Substitutions in a nanobody against 4,5-DOPA dioxygenase extradiol

Target, 4,5-DOPA dioxygenase extradiol: MTPLVKDIIMSSTRMPALFLGHGSPMNVLEDNLYTRSWQKLGMTLPRPQAIVVVSAHWFTRGTGVTAMETPPTIHDFGGFPQALYDTHYPAPGSPALAQRLVELLAPIPVTLDKEAWGFDHGSWGVLIKMYPDADIPMVQLSIDSSKPAAWHFEMGRKLAALRDEGIMLVASGNVVHNLRTVKWHGDSSPYPWATSFNEYVKANLTWQGPVEQHPLVNYLDHEGGTLSNPTPEHYLPLLYVLGAWDGQEPITIPVEGIEMGSLSMLSVQIG

Starting nanobody, numbered sequentially along the chain: DVQLVESGGGLVQPGGSLRLSCAASESYFSLFTMAWYRQGPGEQRELVAVIYRYGGTRYADSVKGRFTISRDNAKNMVYLLMSNLRPEDTAVYYCNRYIPGPWGQGTQVTVSS

Computed backbone of the complex, before any changes:
């Protein structure tokens, strides 16, 4: 059996796609409801040949993909214990997968990043729990700040083909992410607008129709949309996963919760 | 389109210091990774330093320990403090987002006695 024929046979099972509410970097050091859910996903889902990650934390003008063999661990947070800055996730990169993305996304220009980015904590913070051995090749794909929500959904549609090639899509963000309203002390109950928006997201995960009419593409039309997402970067990763849904696969919620009033840990599994 | 305006270059003796500034017109500036690049005579543009959104940094080996990148998100500014300058640091210096977009005019740094 040639390597190409073997790869096709091994890829006949469609990989799931995940949106993970990554929350605080402190989850890396903790054992809680969310980290246990991520561990369970890693133990029970089919093991991918490689992972494409769309992280809220790589927000660029234009589209980039990490293309180095040994991407660095990026500590892209501030004001946390030294133990987090000492954490390393040395998963290999995949220049071949990066090149595959250039081809798959054509004619959309994709810049190959060989030098500066790597794996930010939106990526390694969840993956260290799912795949602690750091032995699955990974690339990160950036979020183009210049594009509307519908475009990101359509990117997800283009990425869906990778799911048939043994590649898991992992998007990482938070569908409610308002750090200015976080309740640091005392009552940590969700704001009514955060709960309302979180439920709006859940209610529309299986919506089908023209992309321009999708309720989750038009998320800012909801009365809690702007408060839940003052900037789009933590929300948009969800659209990459929803765009990769074939309309038939089950959509499930492995874990959810709203932390500190305005940080949604909602996670979504397709397939 | 977004404009990037570099300033602060000049002529300096070996061992000297300069501070470069970059003004960016970008509505999401605080969310972007920003970088300094340079292009020496007859050379290709190369990455010099990166600053991530929360202040983490990374440097090319040739400048590590001598250059410091910083940012002021309130002013949409990126800075490059260059110390212990060497003749090989002579270049036009540019700032950009890490996935570079259109380039500004840059600022010339010349290290010569």
């Amino acid at each position: 059996m040639t390597p190409l024929v073997k790869d096709i046979i091994m890829s006949s099972t469609r990989m799931p796609a995940l949106f993970l509410g990554h929350g605080s970097p402190m989850n890396v050091l903790e054992d809680n409801l969310y980290t246990r859910s991520w561990q369970k996903l890693g133990m029970t889902l089919p093991r991918p040949q490689a992972i494409v990650v769309v992280s809220a934390h790589w927000f660029t003008r234009g589209t980039g993909v990490t293309a180095m063999e040994t991407p660095p661990t990026i500590h892209d947070f501030g004001g946390f214990p030294q133990a987090l800055y000492d954490t390393h996730y040395p998963a290999p990169g995949s220049p071949a997968l990066a090149q595959r993305l250039v081809e798959l996304l054509a004619p959309i220009p994709v810049t190959l990043d060989k030098e500066a980015w790597g794996f930010d904590h939106g990526s390694w913070g969840v993956l260290i729990k799912m795949y602690p051995d750091a032995d699955i090749p990974m690339v990160q794909l950036s979020i183009d700040s210049s594009k509307p929500a519908a475009w990101h959904f359509e990117m997800g549609r283009k990425l869906a083909a990778l799911r048939d090639e043994g590649i898991m899509l992992v998007a990482s963000g938070n569908v409610v992410h308002n750090l200015r309203t976080v309740k640091w002390h005392g009552d940590s109950s969700p704001y009514p607008w955060a709960t309302s928006f979180n439920e709006y997201v859940k209610a529309n995960l299986t919506w089908q129709g023209p992309v321009e009419q999708h309720p989750l593409v038009n998320y800012l039309d909801h009365e809690g949309g702007t408060l839940s997402n003052p900037t789009p970067e933590h929300y948009l990763p969800l659209l990459y996963v929803l765009g990769a849904w074939d309309g038939q696969e089950p959509i499930t919620i492995p874990v959810e919760g709203i932390e500190m009033g305005s940080l949604s840990m909602l996670s979504v599994q397709i397939g | 389109d977004v404009q990037l305006v570099e300033s602060g270059g000049g002529l300096v003796q070996p061992g000297g210091s300069l501070r470069l500034s970059c003004a960016a017109s970008e509505s999401y500036f605080s969310l972007f990774t920003m970088a300094w690049y340079r292009q020496g005579p007859g050379e290709q543009r190369e990455l010099v330093a990166v600053i991530y959104r929360y202040g983490g940094t990374r440097y090319a080996d040739s400048v590590k320990g001598r250059f410091t990148i910083s940012r002021d998100n309130a002013k949409n500014m990126v800075y490059l403090l260059m110390s212990n300058l060497r003749p090989e640091d002579t270049a036009v210096y540019y700032c950009n987002r890490y996935i570079p977009g259109p380039w500004g005019q840059g600022t010339q740094v010349t290290v010569s006695s």

Every structure and binding outcome here is a computed prediction, and none comes from an assay.

1. L31R+Y54S+R97Q. In the starting binder, L31 rests on the target's F59, T231 and E233, Y54 on its D76 and F77, and R97 on its R61. With these substitutions, the binder is predicted to bind far less readily. It cannot be placed with confidence, so no single substitution can be blamed. The start remains the running best.

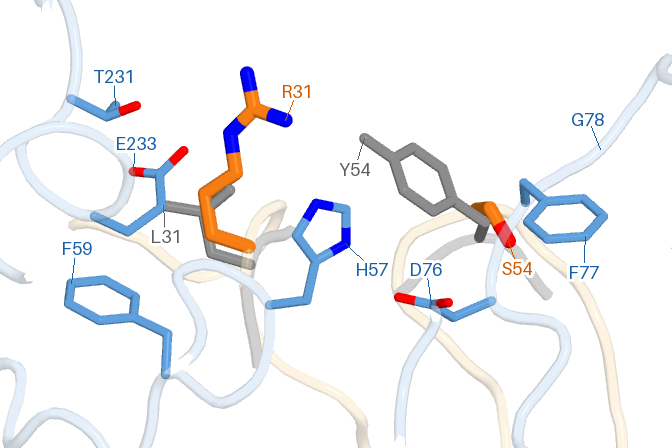
L31R and Y54S near target F59, D76, F77 and E233, with old side chains gray, new ones orange and target residues blue. These views use one predicted model apiece and draw its polar contacts as dashes; only those that persist from model to model count as bonds in the text.

2. F32W+V50L+R58T. Binder F32 contacts target F59, T60 and S145, V50 grazes target A116, and R58 hydrogen-bonds to the backbone of target E115. What this mutant produces is much weaker predicted binding, and it is dropped. No reliable complex emerges, though crowding by the two larger side chains or loss of the hydrogen bond could contribute.

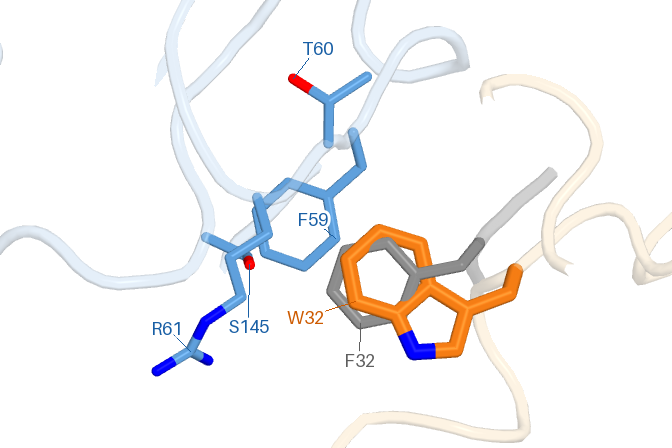
F32W beside target F59, T60, R61 and S145.

3. Y28R+Y52Q+R53P. Binder Y28 lies against target F59, T231 and P232. Y52 contacts target I74 and W117 and hydrogen-bonds to the A116 backbone, while R53 only brushes target A56, H57, E233 and H234. The predicted outcome is a large loss of affinity, so the start stays. The binding mode is unresolved, but removing two aromatic rings from largely nonpolar patches is a plausible cause.

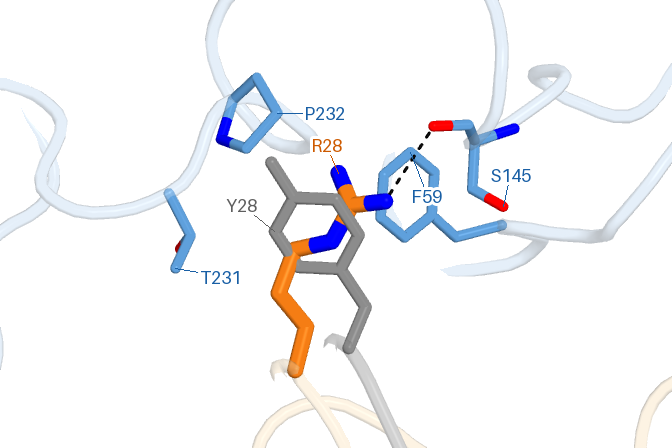
Y28R beside target F59, T231 and P232.

4. L31V+Y98F. Binder L31 touches target F59, T231 and E233. Y98 contacts target D113 and A116, hydrogen-bonding to D113 and to the A116 backbone. By the model's reckoning, this mutant is a stronger binder, and it becomes the running best. V31 keeps the same partners, while F98 gives up both hydrogen bonds and sits on target A116 and W117, which may suit a nonpolar side chain. Binder Y52 also picks up target D76, and Y54 leaves D76 and F77 for H57 and a backbone hydrogen bond with G78. Neither substitution can take the credit alone.

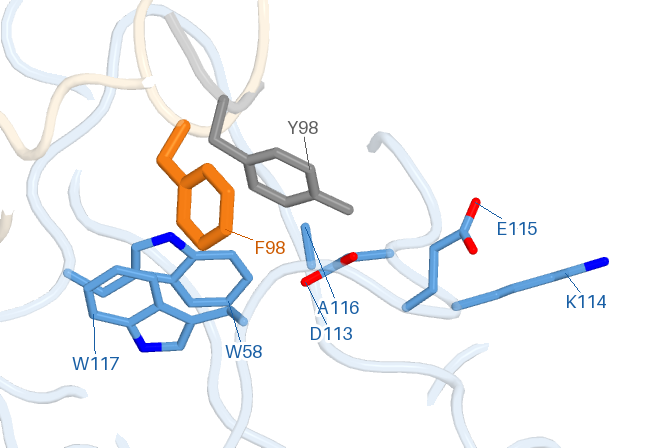
Y98F beside target D113, A116 and W117.

5. F32Y+R53P+F98L. In the running best, binder F32 touches target F59, T60, R61 and S145, R53 forms a salt bridge with target E233, and F98 sits on target A116 and W117. The binder is now predicted to bind more readily, and all three substitutions carry forward. Y32 loses R61 but hydrogen-bonds to S145, L98 keeps both partners, and P53 makes no lasting contact. Binder Y54 gains target H234 and a hydrogen bond to E233, and G55 forms a backbone hydrogen bond with target F77. Proline may shape CDR2 favorably, though its effect is not isolated.

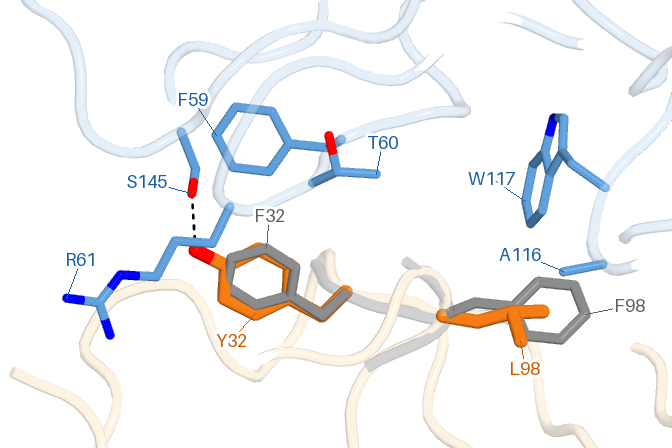
F32Y and F98L with target F59, T60, S145, A116 and W117.

6. Y28W+Y54R+G55R. Binder Y28 contacts target F59 and P232. Y54 nestles against target H57, H177, L179 and H234 and hydrogen-bonds to E233, while the Y54 and G55 backbones bond to target G78 and F77, respectively. The modelled result is far weaker binding, and the mutant is discarded. With no dependable structure, I can only suggest that the added bulk or positive charge is hard to accommodate.

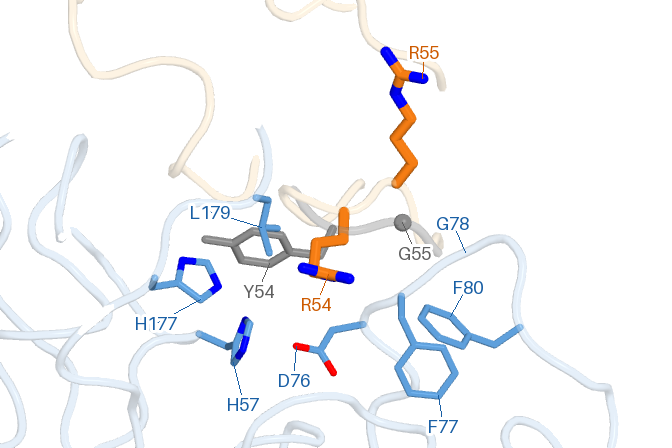
Y54R and G55R near target H57, F77, G78, H177 and L179.

7. Y54K. This replaces only the binder tyrosine that lies against those target histidines and L179 and bonds to E233 and G78. The prediction is a loss of affinity, so Y54 stays. K54 retains only the backbone bond to G78, and binder G55 loses its bond to target F77. A flexible, charged chain probably fits this histidine-lined site poorly.

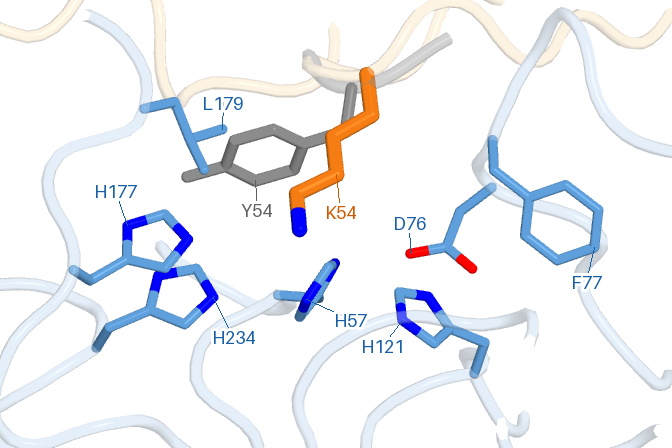
Y54K among target H57, H177, L179 and H234.

8. Y28F. The binder's tyrosine, which rests on target F59 and P232, loses its hydroxyl. The model rates this mutant a weaker binder than the running best, and it is not kept. F28 still touches both residues and adds target T231, so the contacts do not explain the decline.

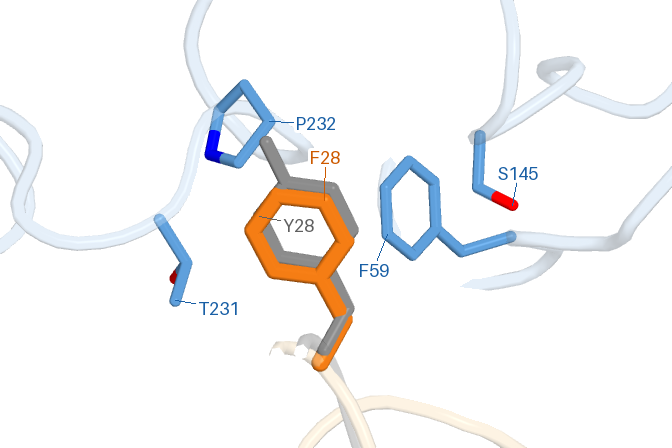
Y28F beside target F59, T231 and P232.

9. I99V. Binder I99, in CDR3, fits against target W58, T60 and T111. Carrying valine, the binder is expected to bind less readily, so isoleucine stays. V99 reaches only T60, and a new salt bridge between binder D1 and target R61 does not compensate. Isoleucine's extra carbon likely helps fill this spot.

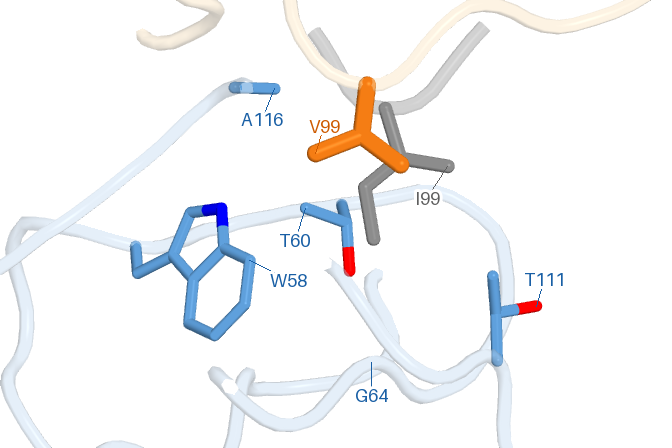
I99V beside target W58, T60 and T111.

10. Y32I. Binder Y32 contacts target F59, T60 and S145 and hydrogen-bonds to S145. What this substitution produces is tighter predicted binding, and the mutant becomes the running best. I32 touches only F59, so the gain is not evident from the contacts. A smaller, branched side chain may let CDR1 settle better, and the S145 bond appears dispensable.

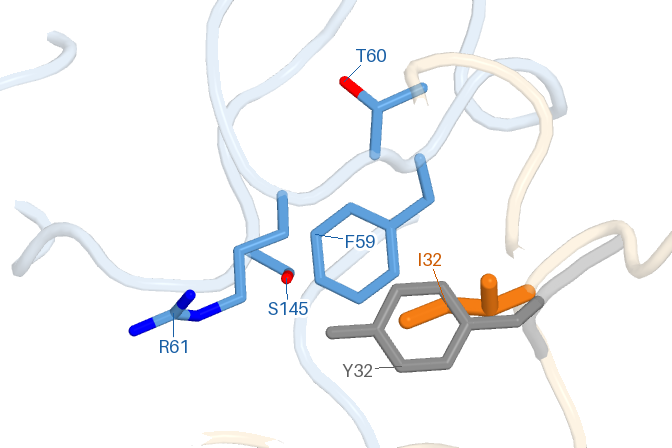
Y32I beside target F59, T60 and S145.

11. Y28L. In the new running best, binder Y28 covers target F59, T231 and P232. The predicted outcome is a large drop in affinity, and Y28 is retained. L28 keeps F59 and T231 but misses P232. Aromatic rings stack well on proline, which may explain part of this, although phenylalanine's earlier showing suggests that a ring alone is not enough.

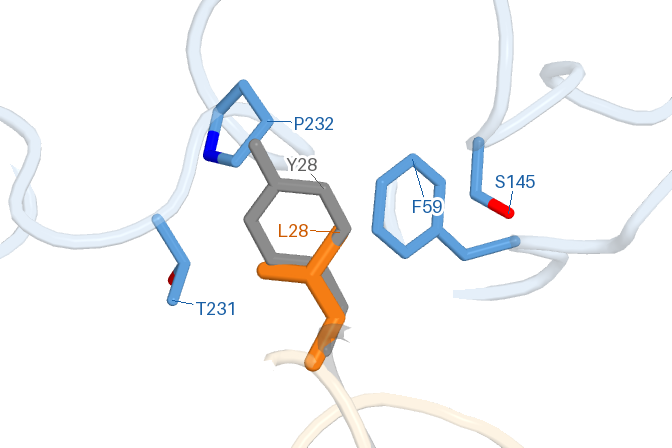
Y28L beside target F59, T231 and P232.

12. Y54I. Binder Y54 now contacts target H57 and H234 and hydrogen-bonds to E233. By the model's reckoning, this mutant binds about as well as the running best, which stays in place. I54 instead leans on target F77 and makes a backbone hydrogen bond with G78. That alternative nonpolar contact, which lysine did not make, probably offsets what is lost.

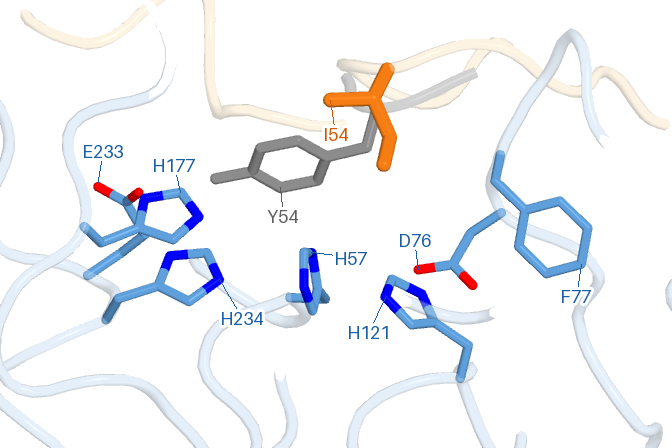
Y54I among target H57, F77, E233 and H234.

13. V31T+R58F+L98F. Binder V31 touches target F59 and E233, R58 hydrogen-bonds to the backbone of target A116, and L98 rests on target A116 and W117. So changed, the binder is predicted to bind much less readily, and the mutant is set aside. Its placement is too uncertain to read contacts from. F98 was tolerated earlier, so I suspect the polar threonine or the lost arginine more.

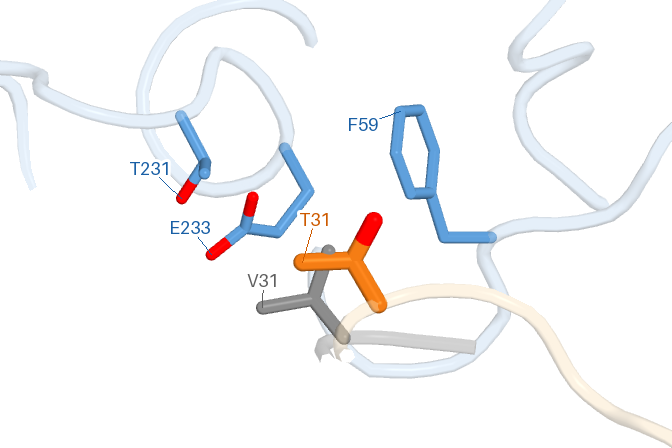
V31T beside target F59, T231 and E233.

14. R97D. Binder R97 lies against target R61, putting two positive charges close together. Reversing the charge leaves predicted binding about the same, and the running best keeps R97. D97 hydrogen-bonds to the R61 backbone without forming a salt bridge. Relief from repulsion may simply balance the lost packing.

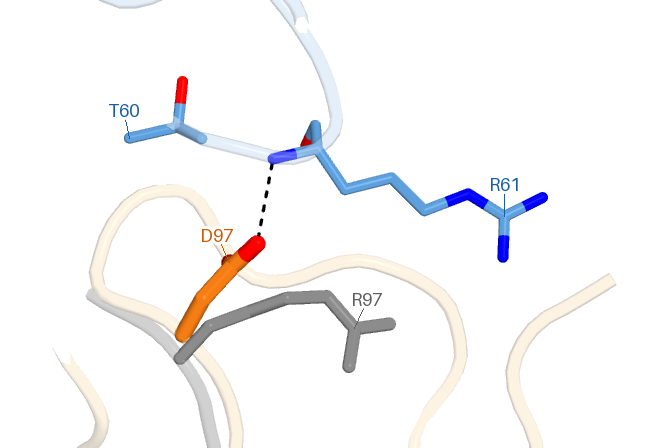
R97D beside target T60 and R61.

15. T33Y+Y54Q+R97K. Binder T33 touches target W117, Y54 contacts target H57 and H234 and bonds to E233, and R97 adjoins target R61. The prediction is a steep loss of affinity, so the mutant is dropped. No trustworthy arrangement is found. A bulky tyrosine could crowd W117, but the three effects cannot be separated.

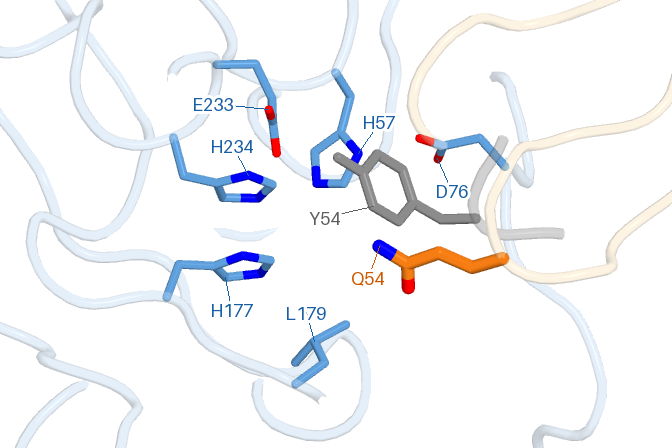
Y54Q among target H57, H177, E233 and H234.

The best design overall is mutant 10, which is L31V+F32I+R53P+Y98L relative to the start. It is predicted to bind far better than the start, with a confidently modelled interface.

Final sequence: DVQLVESGGGLVQPGGSLRLSCAASESYFSVITMAWYRQGPGEQRELVAVIYPYGGTRYADSVKGRFTISRDNAKNMVYLLMSNLRPEDTAVYYCNRLIPGPWGQGTQVTVSS

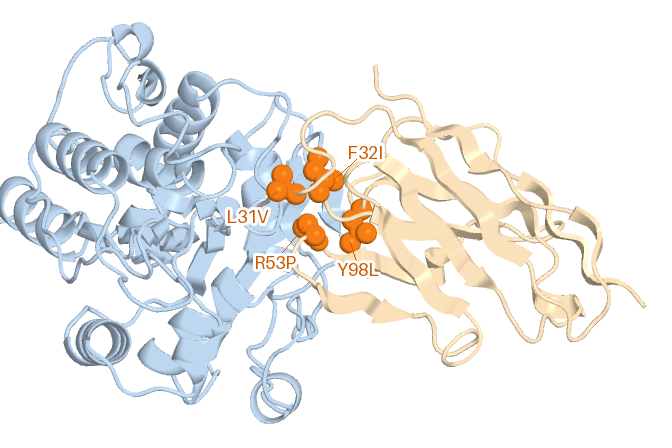
The final complex, with the target pale blue, the binder pale orange and side chains that differ from the start as orange spheres.

The predictions favor a binder that covers two largely nonpolar areas. Around target F59, they favor tyrosine at binder position 28, reaching T231 and P232, with compact branched residues at 31 and 32. Around target A116 and W117, the favored design has leucine at 98 and keeps T33, Y52 and the R58 hydrogen bond to the target backbone, although none of these was tested alone. Next to that area, binder position 99 does better with isoleucine than valine against target W58, T60 and T111.

In CDR2, the favored arrangement has P53 and G55 flanking either tyrosine at 54, facing target H57, E233 and H234, or isoleucine, facing F77. Binder position 97 accepts arginine or aspartate. The predictions argue against phenylalanine or leucine at 28, lysine at 54 and a shorter side chain at 99. They also caution against keeping a hydrogen bond for its own sake, since those from binder positions 32 and 98 both disappear as predicted binding improves.